# Reading the interface of a minibinder against ribosomal protein eL20

An isoleucine in one of the target's strands offers its backbone for hydrogen bonding, amid a surface of hydrophobic and charged side chains. The target is large ribosomal subunit protein eL20 from an unclassified Candidatus Bathyarchaeota, and the binder is a helical miniprotein of 84 residues. All structures and outcomes here are computed predictions, plausible but not checked by experiment.

Target sequence: MESSGSPSPRGGELSEVKLYRIKGEIRKPQLLEPMRFEKEIPATRLRDALEKIYCDLGSRHRAKRFQIKILEVEEIERGENL

Starting binder: NNEEEEAEENAGENEEIVQEAVEDLQDVAPSMPEPEARRMAYQIIRTVRREGVREAYRRFASRIRQKNRGALRFILRKYAKKLQ

Here is the predicted structure of the unmutated complex.
């Protein structure tokens, strides 16, 4: 099977989706020790990756933004090699 | 219209990297006014180039909320790589 018949994007858009590896901690009063997390987030910009992390942790762990500390961010070059 | 320090300080710097730094700083510290973010971006780029990421982090981390300092470190490493 061949990739799409359109080898180049239209409109000259150049944004790439990157993988961000984000490590951090959640500290809540009901936790005896901070809860560590590590997630890989696809995003085109750092802001987008951070927002996704905040939303995910807010939904899954009921963590508020001030309870979330970002300890490390790394960009992983996995993107589409097409 | 400022032919003073800002224009001359930018003459030897990579304008593209500085503009990226302004945007990153506002992403990490949304309450920072743009003029402050721009001034800080120039200072950060200069410090990273001359003294490295560790020193830049030590100088500027206190201006960033503690919860976002890991993101600051990532930004600083990105600039150091682009400046090499």
């Amino acid at each position: 099977m061949e990739s799409s018949g359109s080898p180049s994007p239209r409109g000259g858009e150049l944004s790439e989706v990157k993988l961000y590896r984000i490590k951090g901690e959640i500290r809540k009063p009901q936790l005896l020790e901070p809860m560590r997390f590590e997630k890989e987030i696809p995003a085109t910009r750092l802001r987008d990756a951070l927002e996704k992390i905040y939303c995910d942790l807010g939904s899954r762990h009921r963590a508020k933004r001030f309870q979330i500390k970002i300890l490390e961010v790394e960009e992983i070059e996995r993107g589409e090699n097409l | 219209n400022n032919e003073e320090e800002e224009a001359e300080e930018n003459a030897g710097e990579n304008e593209e990297i500085v503009q990226e730094a302004v945007e990153d700083l506002q992403d990490v510290a949304p309450s920072m006014p743009e003029p402050e973010a721009r001034r800080m971006a120039y200072q950060i780029i200069r410090t990273v180039r001359r003294e490295g990421v560790r020193e830049a982090y030590r100088r500027f981390a206190s201006r960033i909320r503690q919860k976002n300092r890991g993101a600051l470190r990532f930004i600083l490493r990105k600039y150091a790589k682009k400046l090499q």

At the start, binder helix 5 makes most of the contacts, while Asp27 in helix 2 forms salt bridges with target Arg45 and Arg47. Mutations are always in the binder, and each mutant is compared with the parent sequence, the best design so far.

## Helix 5 and the target's strands

Q: What does F74I, in helix 5, do?

A: It is predicted to impair binding and is dropped. Binder Phe74 lies against target Tyr20, Leu46, Val73, Glu74 and Glu75, whereas the isoleucine cannot be placed reliably. A smaller, branched side chain probably cannot cover this broad patch as a flat ring does.

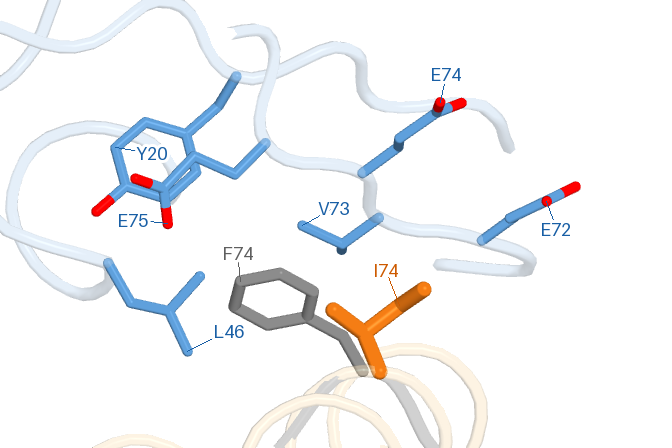
F74I is overlaid on the earlier pose, with the old side chain gray, the new one orange, and target residues including Tyr20, Leu46 and Val73 blue. The close-ups each come from a single predicted structure, whose polar contacts are dashed; only those that persist from model to model count as bonds in the text.

Q: How does G70H/I75F, in the same helix, compare?

A: It ranks worse, so the parent sequence stays. Binder Gly70 shares a backbone hydrogen bond with target Ile70, and binder Ile75 rests on target Leu46. Neither replacement has a dependable position. Added bulk may hold the helix away from the strand, though either mutation could be responsible.

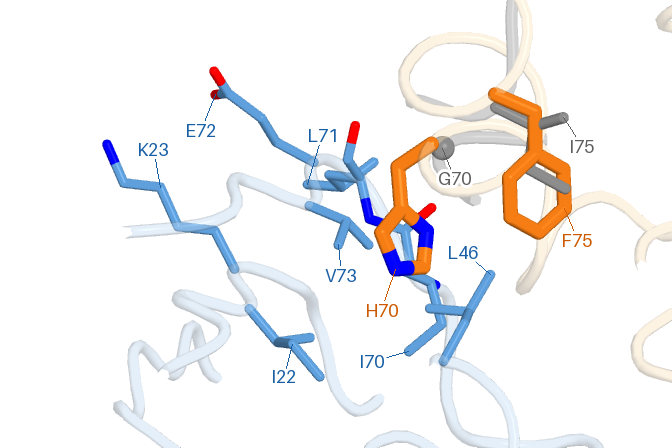
G70H/I75F is superimposed on the earlier pose near target Leu46, Ile70 and Val73.

Q: What follows from K67N/K81R, both in helix 5?

A: The modelled interaction gets stronger, and this mutant becomes the parent sequence. Binder Asn67 keeps the lysine's backbone bond to target Ile70, adds hydrogen bonds to the backbone of target Phe66 and Ile68, and nestles against target Ile68 and Lys69. Binder position 81 makes no lasting contact either way. A short amide suits exposed backbone, making K67N the likelier cause, although it is not tested alone.

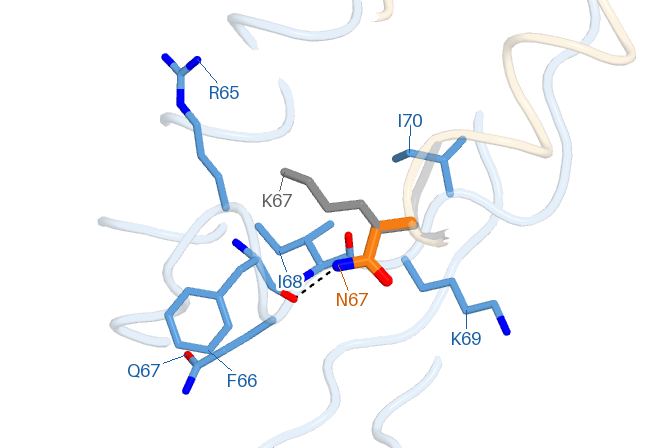
K67N appears beside target Phe66, Ile68, Lys69 and Ile70, with the old binder laid onto the new pose.

## Around target Leu46, Arg47 and Leu50

Q: How does D27E/V28I, in helix 2, fare?

A: The mutant ranks worse and is set aside. In the parent sequence, binder Asp27 leans on target Arg47 and binder Val28 grazes target Leu46. Where the new residues sit is uncertain. Both mutations preserve chemistry but add a carbon, so space here may be limited.

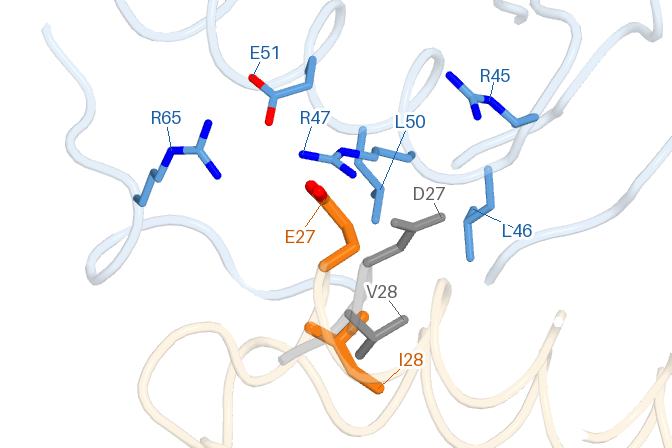
D27E/V28I is shown with target Arg45, Leu46, Arg47 and Leu50.

Q: What is the effect of A71I, in helix 5?

A: It is predicted to improve binding greatly and is carried forward. Binder Ala71 only brushes target Leu46, Ile70 and Val73, while isoleucine settles against target Leu50 and Ile70, probably filling a hydrophobic gap. The gain comes even though binder Asn68 loses its hydrogen bond to target Tyr54 and binder Ile75 loses contact with target Leu46.

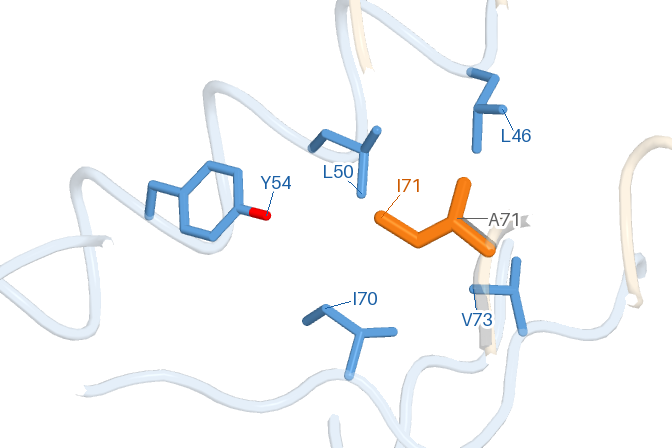
A71I is drawn among target Leu46, Leu50, Tyr54, Ile70 and Val73.

## Along target Phe66 to Glu75

Q: What happens with N67K/I71V?

A: The modelled interaction gets much weaker, and neither mutation is kept. Binder Lys67 retains the backbone bond to target Ile70 and touches target Phe66 and Lys69, but lacks the asparagine's hydrogen bond to Phe66 and its contact with target Ile68. Binder Val71 still meets target Leu50 and Ile70 and adds Leu46. The missing amide may be the main cost, though the smaller valine could contribute.

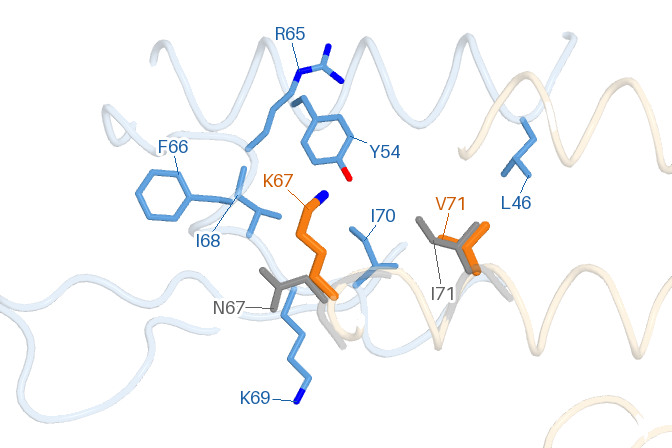
N67K/I71V is seen with target Leu46, Phe66, Ile68, Lys69 and Ile70.

Q: Where does N67D/F74W rank?

A: Far worse than the parent sequence, which is retained. Binder Asn67 bonds to the target backbone and binder Phe74 covers the patch around target Tyr20, but neither successor can be located with confidence. Aspartate lacks the amide's hydrogen bond donor, and tryptophan may be too large. This pair cannot separate those explanations.

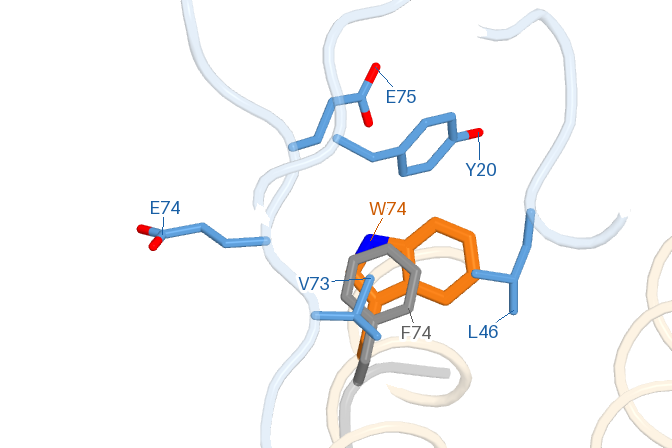
F74W is shown beside target Tyr20, Leu46, Val73, Glu74 and Glu75.

Q: What comes of F60Y/Q66E, in helices 4 and 5?

A: The pair is predicted to improve binding, and both mutations join the parent sequence. Binder Gln66 hardly reaches target Lys69, whereas glutamate lies against it and forms a salt bridge. Binder position 60 has no stable target contact with either ring. The new pairing of opposite charges is the probable source of the gain.

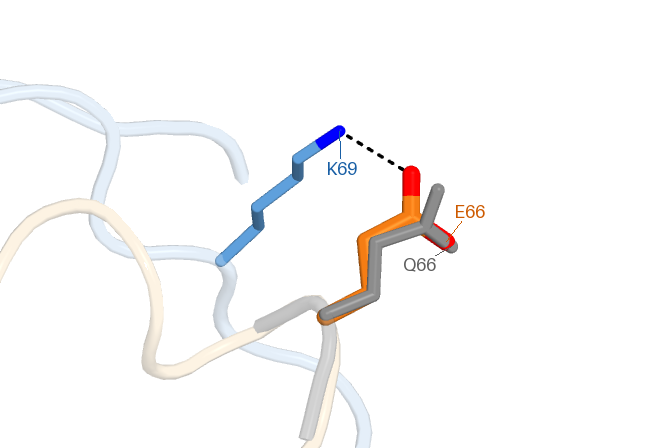
Q66E is pictured with target Lys69.

## The helix 5 face and its surroundings

Q: How does D24Q/Q43R, in helices 2 and 3, turn out?

A: It ranks far worse and is discarded. Neither position holds a target contact before or after. Elsewhere, binder Lys78 gains a salt bridge with target Glu75 but also approaches the like charge of target Lys18. Making the binder more positive may be unfavorable near this site's lysines and arginines, but the contacts do not clearly explain so large a loss.

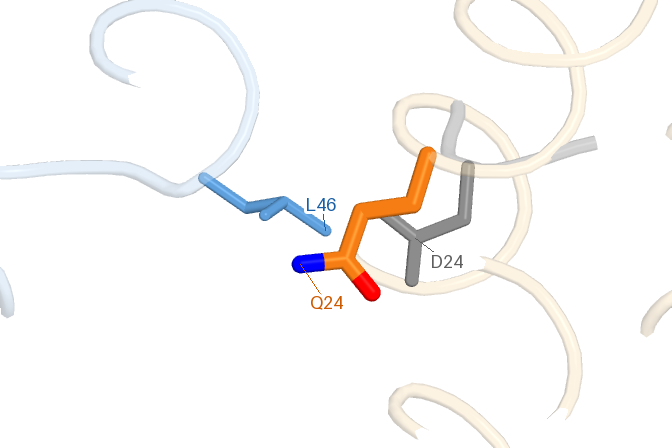
D24Q is drawn with target Leu46.

Q: What does I71L/I75A do in helix 5?

A: It is predicted to impair binding severely, so both isoleucines stay. Binder Leu71 meets target Leu50 and Ile70 just as isoleucine does. Binder Ile75, which again rests on target Leu46 in this parent sequence, loses that contact as alanine. The loss of hydrophobic cover, a different fit for leucine, or both may be responsible.

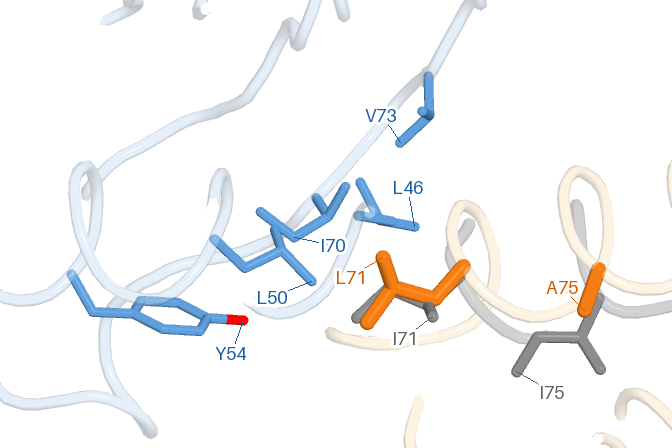
I71L/I75A appears among target Leu46, Leu50, Ile70 and Val73.

## Helices 1 and 2, outside the contact surface

Q: What is the result of E9A, in helix 1?

A: The ranking is about the same, and the parent sequence stands. Neither glutamate nor alanine engages the target steadily, so this charge seems to matter little to the interface.

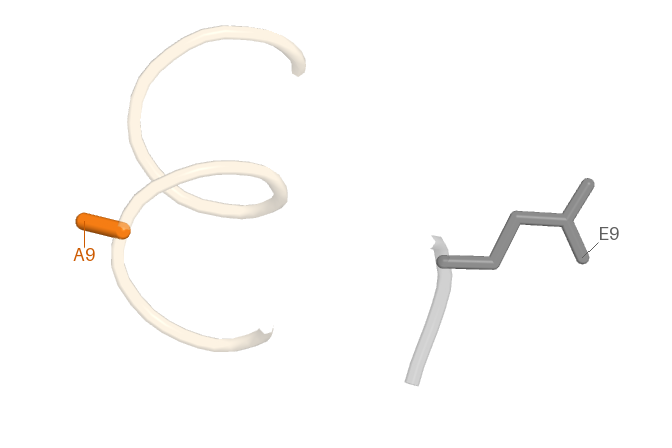
E9A is shown with the old binder laid onto the new pose and no target residue near enough to draw.

Q: And E8A/E16G, in helices 1 and 2?

A: The modelled interaction is essentially unchanged, and the mutations are not adopted. Neither position has a persistent target contact in either form. Since both mutations remove a negative charge, overall charge alone is an unlikely explanation for the D24Q/Q43R result.

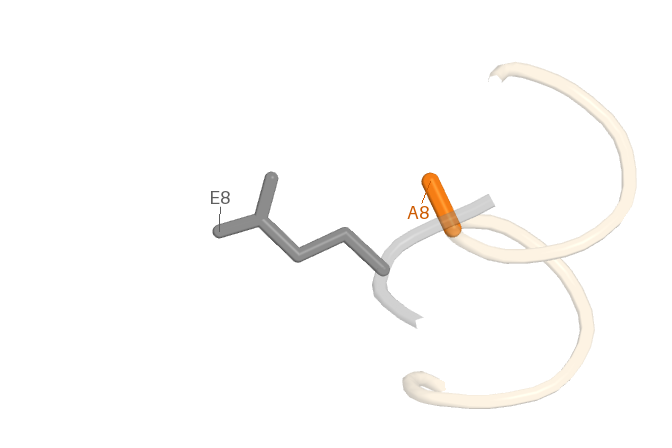
E8A is seen in close-up, with no target residue within drawing range.

Q: How does L25I, in helix 2, compare?

A: It ranks roughly level with the parent sequence, which is kept. One hydrophobic side chain replaces another of equal size, and neither maintains contact with the target.

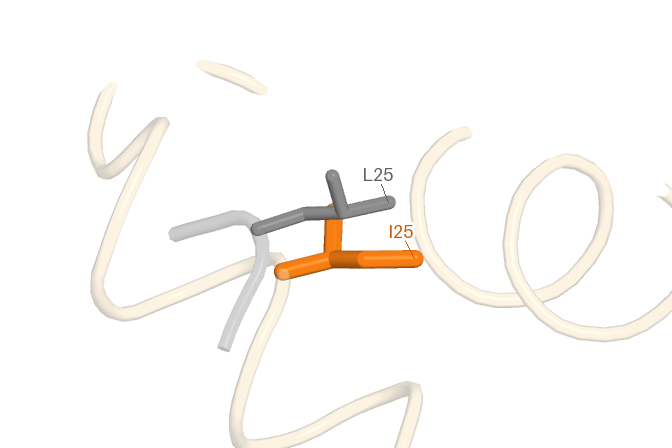
L25I is pictured with no target residue close enough to include.

## Helix 5 from target Lys69 to Tyr20

Q: What happens with E66D/F74H?

A: The modelled interaction gets weaker, and the mutant is dropped. Binder Asp66 preserves the salt bridge to target Lys69 but no longer lies against it. Binder His74 hydrogen bonds to the backbone of target Val73 and touches Val73 and Glu75, yet gives up target Tyr20, Leu46 and Glu74. The new polar bond apparently does not repay the packing lost across the two positions.

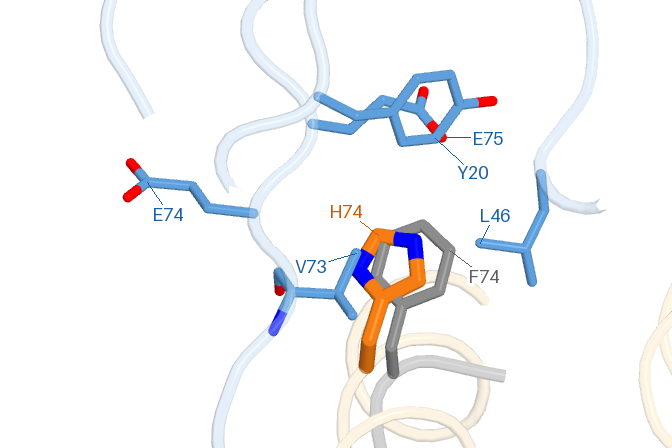
F74H is displayed against target Tyr20, Leu46, Val73, Glu74 and Glu75.

Q: How does E66R/I71G fare?

A: It ranks far worse and goes no further. Binder Arg66 loses the salt bridge and only skims target Lys69, whose positive charge it shares. Binder Gly71 has no side chain to reach target Leu50 and makes just glancing contact with target Ile70 and Val73. Both losses plausibly matter, and a salt bridge gained between binder Asp27 and target Arg45 does not compensate.

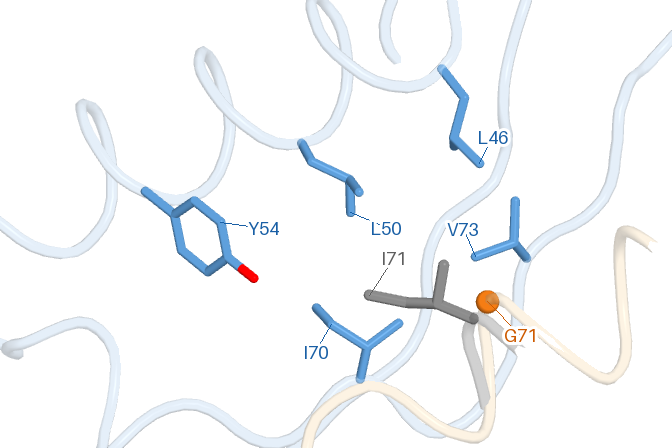
I71G is shown with target Leu46, Leu50, Tyr54, Ile70 and Val73.

## Helices 2 and 5 together

Q: What does E15Q/N67D, in helices 2 and 5, do?

A: It is predicted to impair binding sharply and is not kept. Binder position 15 has no regular target partner either way. Binder Asp67 keeps the backbone bond to target Ile70 and contact with Lys69, but loses the hydrogen bonds to target Phe66 and Ile68 and the packing against Ile68. Asparagine's side chain can donate hydrogen bonds to backbone carbonyls and aspartate's cannot, which probably explains the difference.

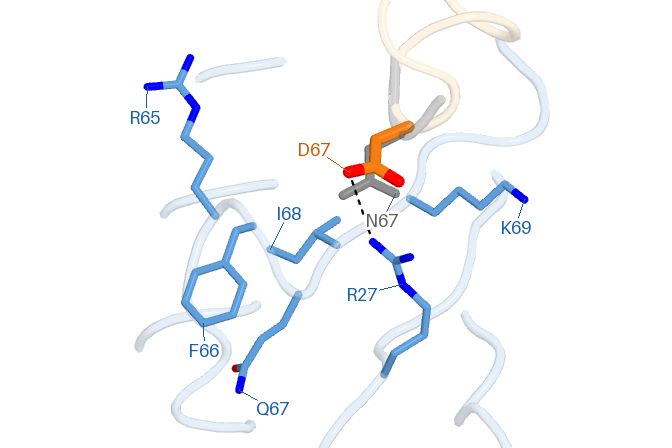
N67D is drawn near target Arg65, Phe66, Gln67, Ile68 and Lys69.

Q: Where does E23Q/E66Q, in the same two helices, rank?

A: Worse, leaving the parent sequence in place. Binder position 23 makes no sustained contact before or after, while binder Gln66 loses the salt bridge and scarcely meets target Lys69. This mirrors F60Y/Q66E and supports a role for the negative charge, although neither mutant isolates it.

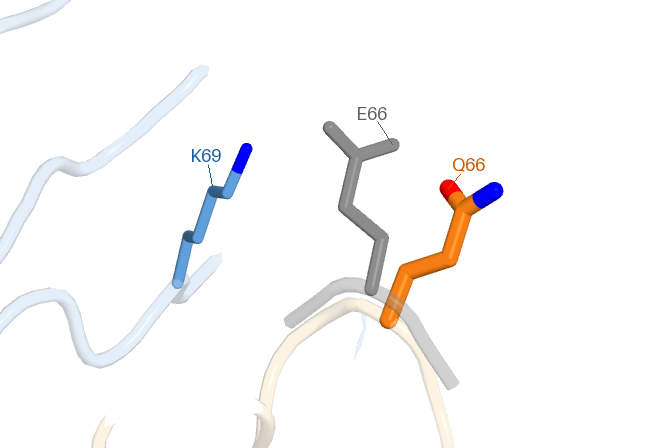
E66Q appears next to target Lys69.

Q: What follows from combining D27E/F74I?

A: The modelled interaction gets far weaker, and the pair is rejected. In the parent sequence, binder Asp27 lies against target Arg47 in a salt bridge, and binder Phe74 spans the patch around target Tyr20 and Leu46. Neither replacement has a trustworthy placement. Losing the ring probably contributes, since F74I alone ranks worse in the starting binder, but the share due to D27E is unknown.

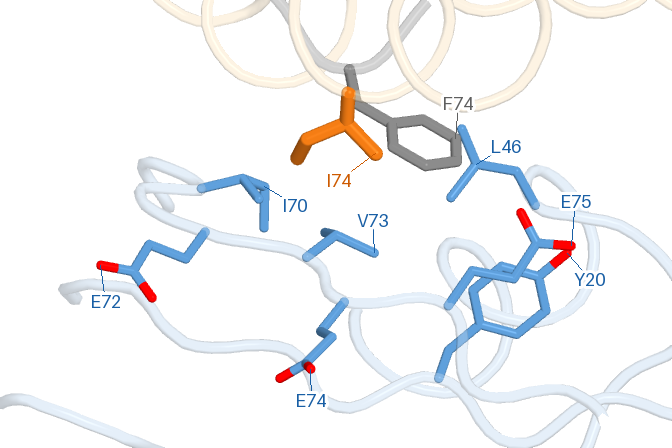
F74I is seen with target Tyr20, Leu46, Ile70, Val73 and Glu75.

## The whole interface

The best design overall carries F60Y/Q66E/K67N/A71I/K81R. It ranks far better than the starting binder, and its interface is predicted with confidence.

Final binder: NNEEEEAEENAGENEEIVQEAVEDLQDVAPSMPEPEARRMAYQIIRTVRREGVREAYRRYASRIRENNRGILRFILRKYARKLQ

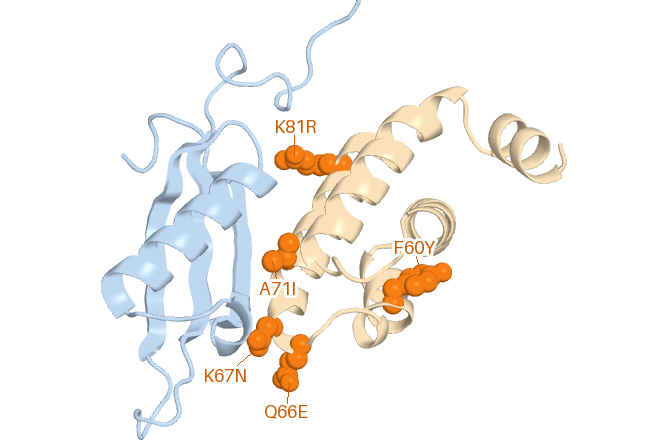
The final complex shows the target in pale blue and the binder in pale orange, with side chains that differ from the start as orange spheres.

The predictions favor a binder whose helix 5 combines hydrophobic packing with specific polar contacts. The clearest evidence, from single mutations, is for isoleucine at binder position 71, against target Leu50 and Ile70, and phenylalanine at 74, across target Tyr20, Leu46 and Val73 to Glu75. Paired mutations point to asparagine at binder position 67 to bond with the target backbone, and glutamate at 66 to pair with target Lys69. More tentatively, they favor keeping binder Gly70 close to target Ile70, binder Ile75 on target Leu46, and binder Asp27 beside target Arg47.

The predictions disfavor replacing binder Phe74 with isoleucine. With the caution due to paired mutations, they also argue against histidine or tryptophan there, lysine or aspartate at binder position 67, glutamine or arginine at 66, smaller side chains at 71 or 75, and added bulk at 27, 28, 70 or 75. Mutations outside the contact surface often change little, but D24Q/Q43R shows that they can still carry a large predicted cost.